# Mutating a minibinder against a Mut7-C RNase domain protein

The target is a Mut7-C RNase domain-containing protein from an unclassified member of candidate division Zixibacteria.

Target sequence: MRFICDDNLGKLARCLRILGFDTSFQEPISDPELLRLAATEKRCLLTRDHHLLDYTHPYGILVLEDDKPLTQLTEVIKSLNLIIEPMLLFQRCSRCNEITAPVDKAQAGNHIFPYILKTQDVIRKCPSCGRHYWKGTHYKRMIRELRQAIPDNALAGPWPEE

Starting binder sequence: MKILKNDEDELTIISEDVEEAKKAVEEFLKKKGLSLNEIFWPVKLEKHMPPVMWDNGPFSIKIRPIKEGDKVVGIKVTVKRLPKQ

Backbone model:
Amino acid sequence: MRFICDDNLGKLARCLRILGFDTSFQEPISDPELLRLAATEKRCLLTRDHHLLDYTHPYGILVLEDDKPLTQLTEVIKSLNLIIEPMLLFQRCSRCNEITAPVDKAQAGNHIFPYILKTQDVIRKCPSCGRHYWKGTHYKRMIRELRQAIPDNALAGPWPEE
Amino acid sequence: MKILKNDEDELTIISEDVEEAKKAVEEFLKKKGLSLNEIFWPVKLEKHMPPVMWDNGPFSIKIRPIKEGDKVVGIKVTVKRLPKQ
């Protein structure tokens, strides 16, 4: 399932990307352009604007009820019966939506504190924005929070750190 | 289940049971030689159940929760023929 998020759903879009879903997000975006991209790219449209239900769209328009990102994530997972694959966690850049790649630590150099290079087995980099990702304390806190949004029956495997 | 409209171009129903409503929509579409795309059909009533729409061939399908207070007690389903392009 591929998604596009309306304005003000940037935190939800990042959550979906962290879970491995291809999720488009542009801010600002007009309703006509949002609908055009959703149709062209074959994406389920996520919004809080009930007026969008009056449009036609083959890939679904879902109007999220809650304003909290983790509750919105639960709404999406339950409404679409999504299967969450823990193997896909952090494969996708949360900011750019691009698939990340493993980094050669010898070439990571000045962009990463030496402590992280020493303590982390795998570091990943976004090819678009250059951001580095690793499974440190921030990652562990984030995945613990995301776990709360995921029904047990939506998991396709063991959750990390549990 | 309550039928609010049922003609060649529209089926509008209210139901307290998502499977009952699904069967009614499937029957309406089957009479037109169509099958339901079930990917967006709710499995059960949920407290934070979002409204949804999608196109199912020449029809638009909308599902809205019906609430009493903060509890979802049913759904309103509107199946409506799209304007020809």
């Amino acid at each position: 399932m591929r998604f596009i998020c309306d304005d003000n759903l940037g935190k939800l879009a990042r959550c979906l990307r962290i879970l491995g879903f291809d999720t488009s997000f542009q801010e600002p975006i007009s309703d006509p352009e949002l609908l055009r991209l959703a149709a062209t790219e074959k994406r389920c449209l996520l919004t809080r604007d009930h007026h969008l239900l009056d449009y036609t769209h083959p890939y679904g328009i879902l109007v999220l009820e809650d304003d909290k990102p983790l509750t919105q994530l639960t709404e999406v997972i339950k409404s679409l019966n999504l299967i969450i694959e823990p193997m896909l966690l952090f494969q996708r850049c949360s900011r750019c939506n691009e698939i990340t790649a493993p980094v050669d630590k010898a070439q990571a150099g000045n962009h990463i504190f030496p402590y992280i290079l020493k303590t982390q087995d795998v570091i990943r980099k976004c090819p678009s924005c250059g951001r580095h990702y690793w499974k440190g304390t921030h990652y562990k806190r984030m995945i613990r929070e995301l776990r709360q949004a995921i029904p047990d029956n939506a998991l396709a495997g063991p959750w990390p750190e549990e | 289940m309550k039928i609010l409209k049922n003609d060649e171009d529209e089926l509008t129903i209210i139901s307290e049971d998502v499977e009952e409503a699904k069967k009614a929509v499937e029957e309406f579409l089957k009479k037109k030689g169509l099958s339901l795309n079930e990917i967006f059909w709710p499995v059960k009533l949920e407290k934070h159940m979002p409204p949804v729409m999608w196109d199912n061939g020449p029809f638009s399908i909308k599902i809205r929760p019906i609430k009493e207070g903060d509890k979802v007690v049913g759904i309103k389903v509107t199946v409506k023929r799209l304007p020809k392009q």

All structures and effects on binding described here are computed predictions, presumably reasonable but never measured.

(1) F40M ranks worse than the starting design, which remains the parent sequence. The binder's F40 sits in a loop and rests against target Y59, G60 and L80. Methionine keeps the last two but loses Y59, and farther off, binder D55 loses its backbone-to-backbone hydrogen bond with target H57. A thin, flexible side chain probably covers this patch less well than a flat ring.

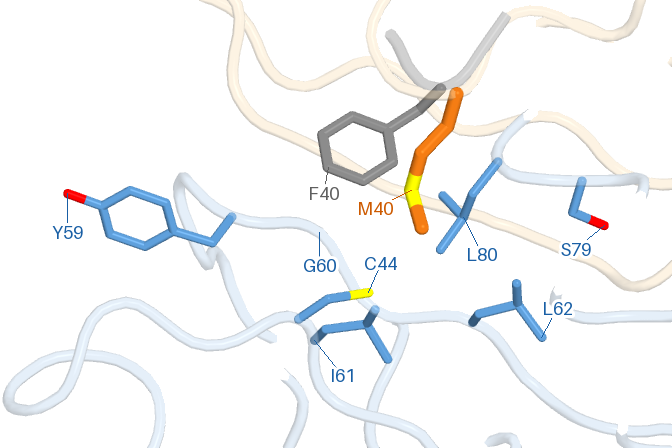
F40M beside target Y59, G60 and L80, with the old side chain in gray, the new one in orange and target residues in blue. In every panel, a dashed line is a polar contact in that particular model; some don't hold up in repeat predictions, and the text doesn't count them.

(2) K62Y ranks far lower than the parent sequence. From strand 4 of the binder, the lysine touches target L53, hydrogen bonds to its backbone and forms a salt bridge with target D54. The mutant cannot be placed on the target reliably, so its contacts are unknown. A rigid, neutral ring may be a poor substitute for lysine's long reach and charged tip.

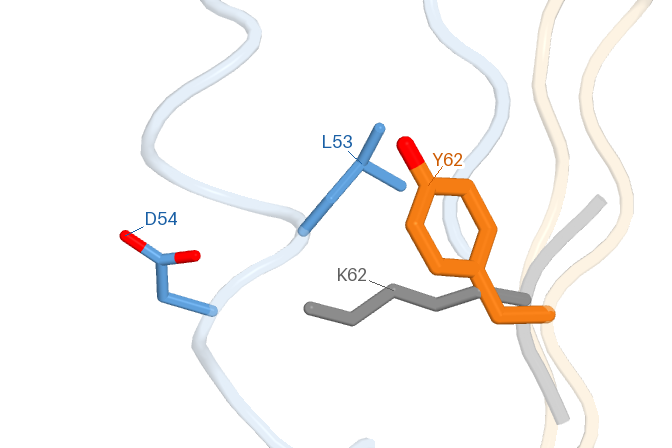
K62Y with target L53 and D54.

(3) D55E ranks far better and becomes the parent sequence. The aspartate, on binder strand 3, already lies along the target loop of T56, H57 and P58 and hydrogen bonds with the H57 backbone. Glutamate keeps all this and adds a hydrogen bond to T56, plausibly because its extra methylene brings the carboxylate within reach. The gain comes despite the loss of the salt bridge between binder K62 and target D54.

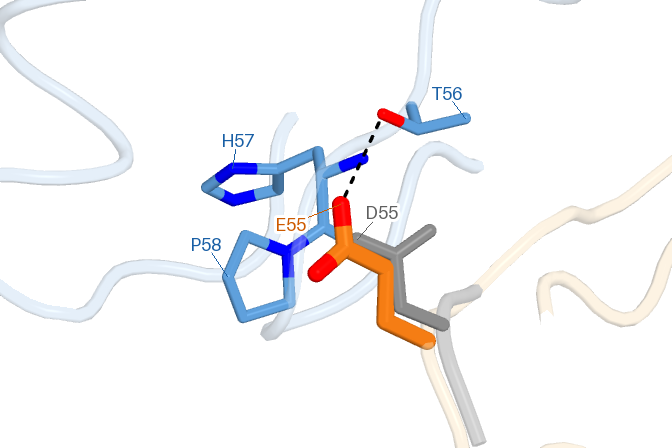
D55E with target T56, H57 and P58.

(4) With V52Y, the design ranks far worse. Both side chains contact target L62 from binder strand 3. Elsewhere, binder F40 loses target G60, while binder E46 and P51 gain packing against target K78 and E65, respectively. These shifts hardly explain so large a drop, though tyrosine may be too bulky for a place that suits the compact, strand-favoring valine.

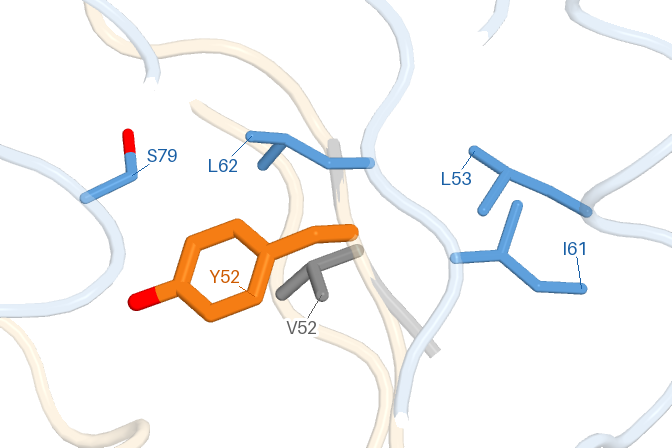
V52Y near target L53, I61, L62 and S79.

(5) L82H ranks lower than the parent sequence. Leucine, in a loop near the binder's C terminus, leans on target T56, whereas histidine only grazes it. The salt bridge from binder K62 to target D54 returns without rescuing the mutant. A more polar side chain may be less suitable here, but the weakened contact alone is thin evidence for a cause.

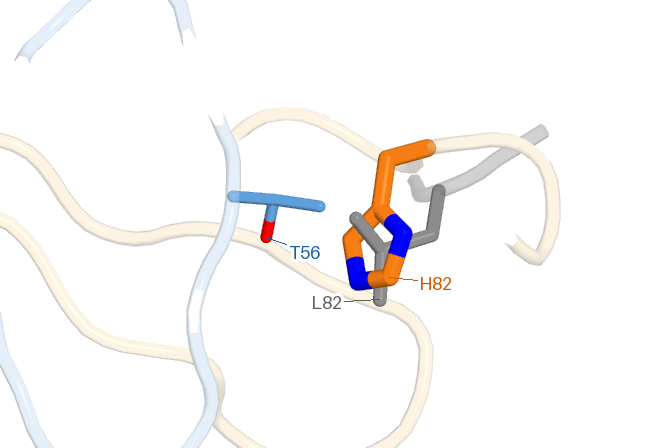
L82H beside target T56.

(6) F40W ranks worse. Tryptophan meets the same target residues as the binder's phenylalanine, Y59, G60 and L80, so the contacts leave the result unexplained. Taken with F40M, it suggests that being hydrophobic, or even aromatic, is not enough, and that the size and shape of the phenyl ring matter.

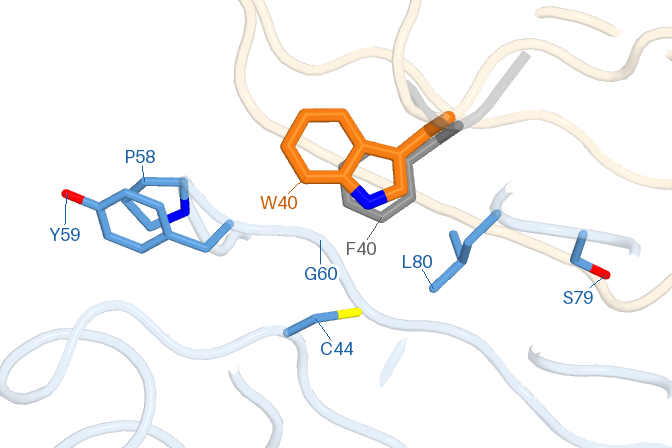
F40W with target Y59, G60, L80 and their neighbors.

(7) The double mutant I39E/L82I ranks far lower. Binder loop residue I39 only skims target M1, S79 and L80, and glutamate settles against M1. Isoleucine at binder position 82 all but loses target T56, and the salt bridge between binder E46 and target K78 disappears. That loss, or a new charge beside nonpolar side chains, could be costly, but the two mutations cannot be judged separately.

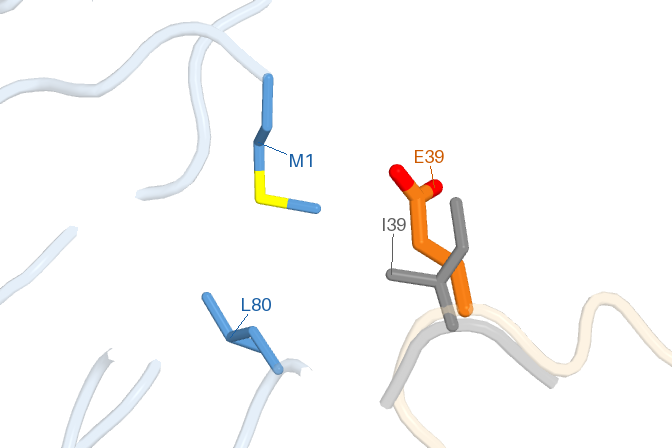
I39E near target M1 and L80.

(8) P51L ranks higher and is carried into the parent sequence. Like proline, leucine on binder strand 3 contacts target H50, L53 and V63 and pairs its backbone with that of V63. The differences lie nearby: binder H48 gains a hydrogen bond to target E65 and contact with T71, and binder P50 reaches target L64, while binder M53 and K62 stop packing against target L53. Removing proline's backbone constraint may let this segment settle more comfortably.

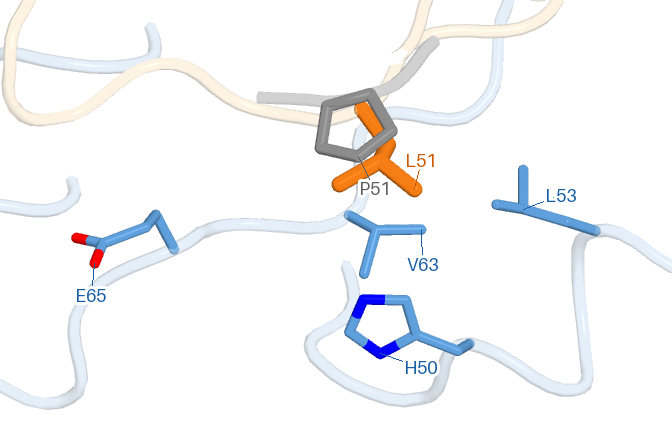
P51L with target H50, L53, V63 and E65.

(9) I39M/E55L ranks far worse than the new parent sequence. Methionine at binder position 39 touches target M1, as isoleucine now does. Leucine at 55 still lies against target T56, H57 and P58, but every hydrogen bond that glutamate makes there is gone, including the one between backbones. Losing these polar links is the likelier cause, although neither mutation is tested alone.

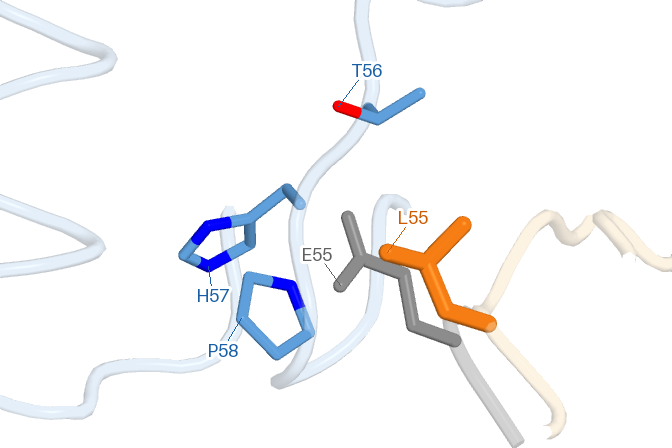
E55L beside target T56, H57 and P58.

(10) F40M, now made in a parent sequence carrying P51L/D55E, ranks far lower. Methionine again gives up target Y59, and a new contact with target L62 does not compensate. Binder P50 also loses target L64, and binder E55 loses its backbone pairing with target H57. That pairing breaks in both F40M mutants, hinting that the ring helps position the binder along the whole target loop.

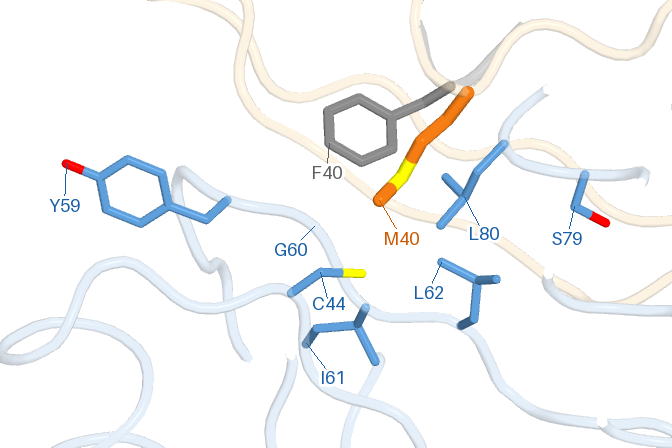
F40M with target Y59, G60, L62 and L80.

(11) P50Y ranks far worse. The binder's loop proline nestles against target L62, L64 and S79. Tyrosine instead meets target E65 and E75, hydrogen bonding to the latter, while binder H48 loses its contacts with target E65, T71 and E75. The new hydrogen bond appears to be poor payment for leaving a hydrophobic patch and unsettling a neighbor.

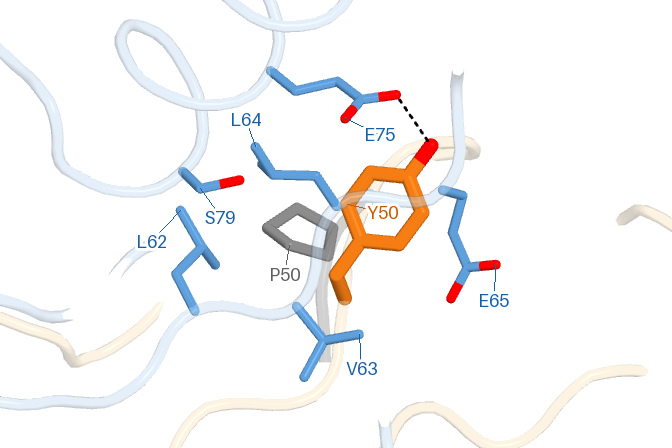
P50Y among target L62, L64, E65, E75 and S79.

(12) The M49L mutant ranks far lower. Methionine, in the same binder loop, only brushes target E65 and E75, and leucine makes no lasting contact with the target. Next door, binder P50 loses target L64. The contacts explain little of so large a drop; perhaps the branched side chain alters the loop's shape.

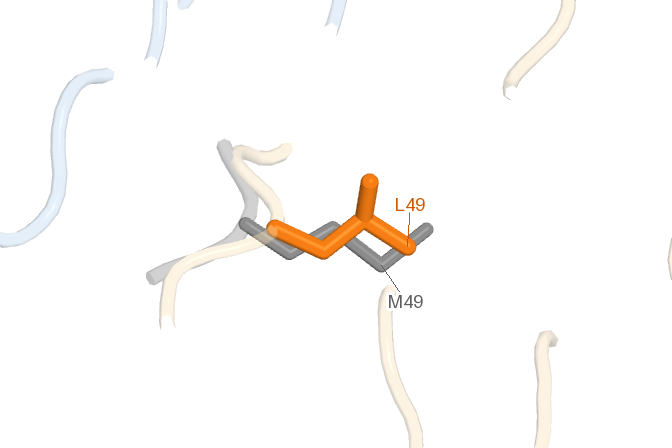
M49L, with no target residue near enough to be drawn.

(13) K67R ranks about level with the parent sequence and is not kept. Lysine on binder strand 4 forms a salt bridge with target E65, whereas arginine simply lies against it, and binder L51 loses touch with target H50. Neither interaction seems decisive, at least while a positive charge stays near that glutamate.

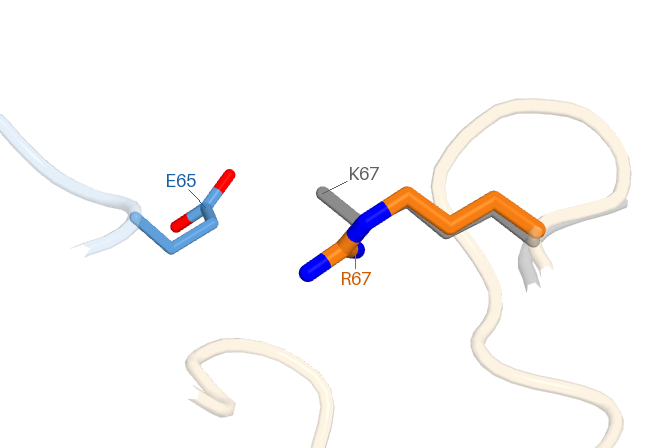
K67R beside target E65.

(14) F40H/P50L ranks far worse. Histidine at binder position 40 trades packing against target Y59 and G60 for contact with M1 and a hydrogen bond to the Y59 backbone, while retaining L80. Leucine at 50 keeps proline's partners and adds target E65, E75 and a backbone hydrogen bond to S79. Among other shifts, binder H48 loses target E65 and T71, as it does in P50Y. Either mutation could be responsible, and a wider spread of contacts evidently need not mean a better fit.

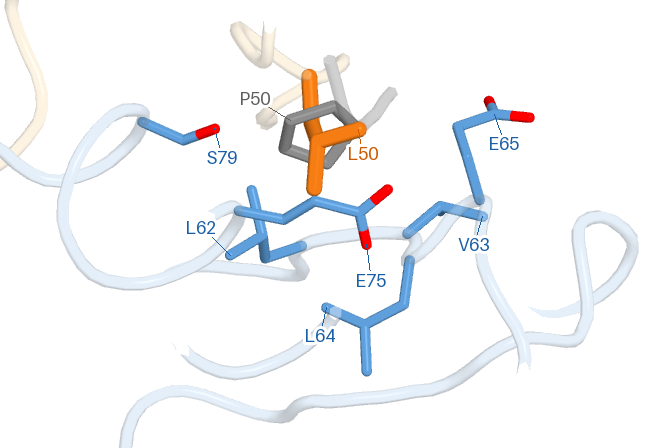
P50L among target L62, L64, E65, E75 and S79.

(15) With E46R/E55R, the design ranks far lower. In the parent sequence, binder loop residue E46 forms a salt bridge with target K78, and binder E55 hydrogen bonds to target T56 and H57. The mutant's predicted placement is too uncertain to read contacts from. Arginine at 46 would be expected to repel K78, and at 55 it cannot accept hydrogen bonds as a carboxylate does, but the share of each is unknown.

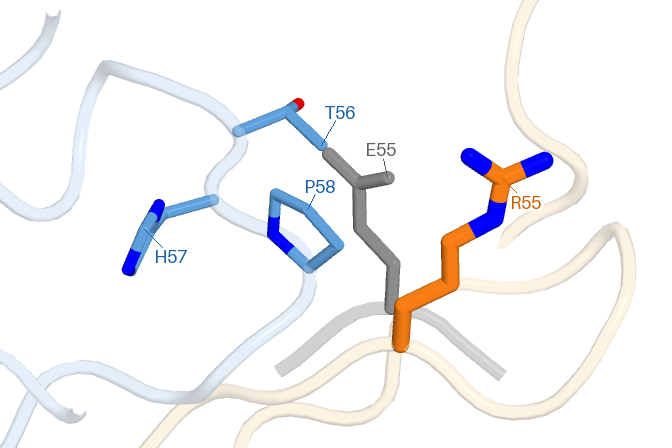
E55R with target T56, H57 and P58.

(16) M53Q/L82I ranks better, and both mutations enter the parent sequence. On binder strand 3, glutamine keeps methionine's contacts with target T56, H57 and I61 and its backbone pairing with I61, then adds hydrogen bonds to T56 and the H57 backbone. Binder S60 also gains a hydrogen bond to target T56, which isoleucine at binder position 82 scarcely reaches. An amide that both donates and accepts hydrogen bonds plausibly suits this polar loop, though no mutant isolates M53Q.

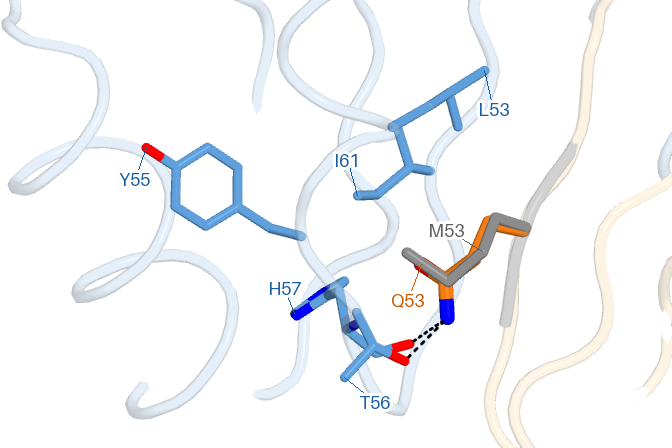
M53Q near target T56, H57 and I61.

(17) I39G/L51A ranks about the same, and the parent sequence stands. Binder position 39 is marginal to the interface before and after. Alanine at 51 keeps the backbone hydrogen bond with target V63 but sheds leucine's packing against H50, L53 and V63. Elsewhere, binder R64 gains target L53 and binder I82 gains target T56, while binder F40, P50 and E55 lose some packing. Unless the mutations offset each other, this suggests that P51L helps more by removing proline than by adding leucine.

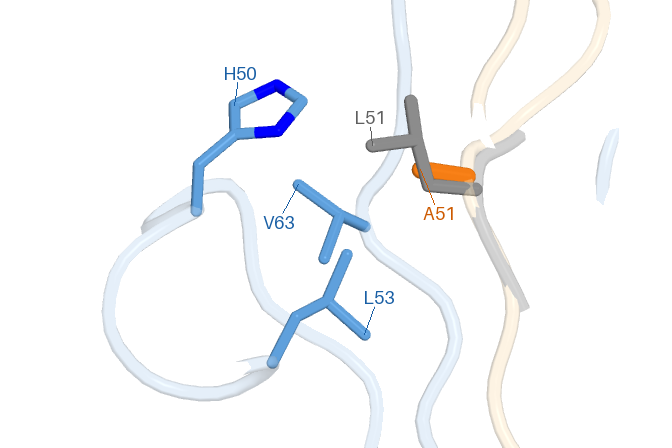
L51A with target H50, L53 and V63.

The best design overall is mutant 16, which carries P51L/M53Q/D55E/L82I, ranks far higher than the start and has a confidently predicted interface.

Final binder sequence: MKILKNDEDELTIISEDVEEAKKAVEEFLKKKGLSLNEIFWPVKLEKHMPLVQWENGPFSIKIRPIKEGDKVVGIKVTVKRIPKQ

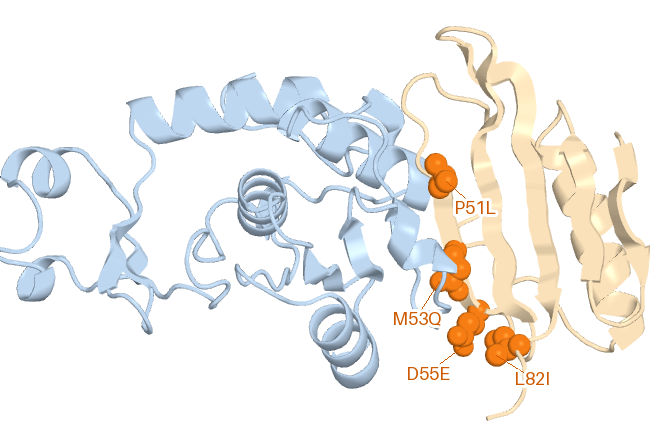
The final complex, with the target in pale blue, the binder in pale orange and the side chains that differ from the start as orange spheres.

Against this target, the predictions favor a binder strand that pairs its backbone with the target's, joining binder positions 51 and 53 to target V63 and I61. Leucine is preferred to proline at 51, where alanine also appears tolerable, and compact valine is much preferred to tyrosine at 52. Where the strand meets target T56 and H57, the favored side chains are long and able to hydrogen bond: glutamate at 55 has the clearest support, and glutamine at 53 is supported as part of a double mutant.

Around that strand, the predictions favor phenylalanine at binder position 40 against target Y59, G60 and L80, and proline at 50 against target L62 and L64. Binder H48 hydrogen bonds to target E65, binder E46 pairs with target K78, and binder K62 reaches the backbone of target L53. Either lysine or arginine serves at binder position 67.

The changes to avoid, as modelled, are methionine or tryptophan at binder position 40, tyrosine at 50, 52 or 62, and histidine at 82. Double mutants also argue, less directly, against leucine or arginine at 55, a positive charge at 46 and a negative one at 39. Methionine at 49 is best retained even though it hardly meets the target, since a residue may matter to predicted binding through the way it holds its neighbors.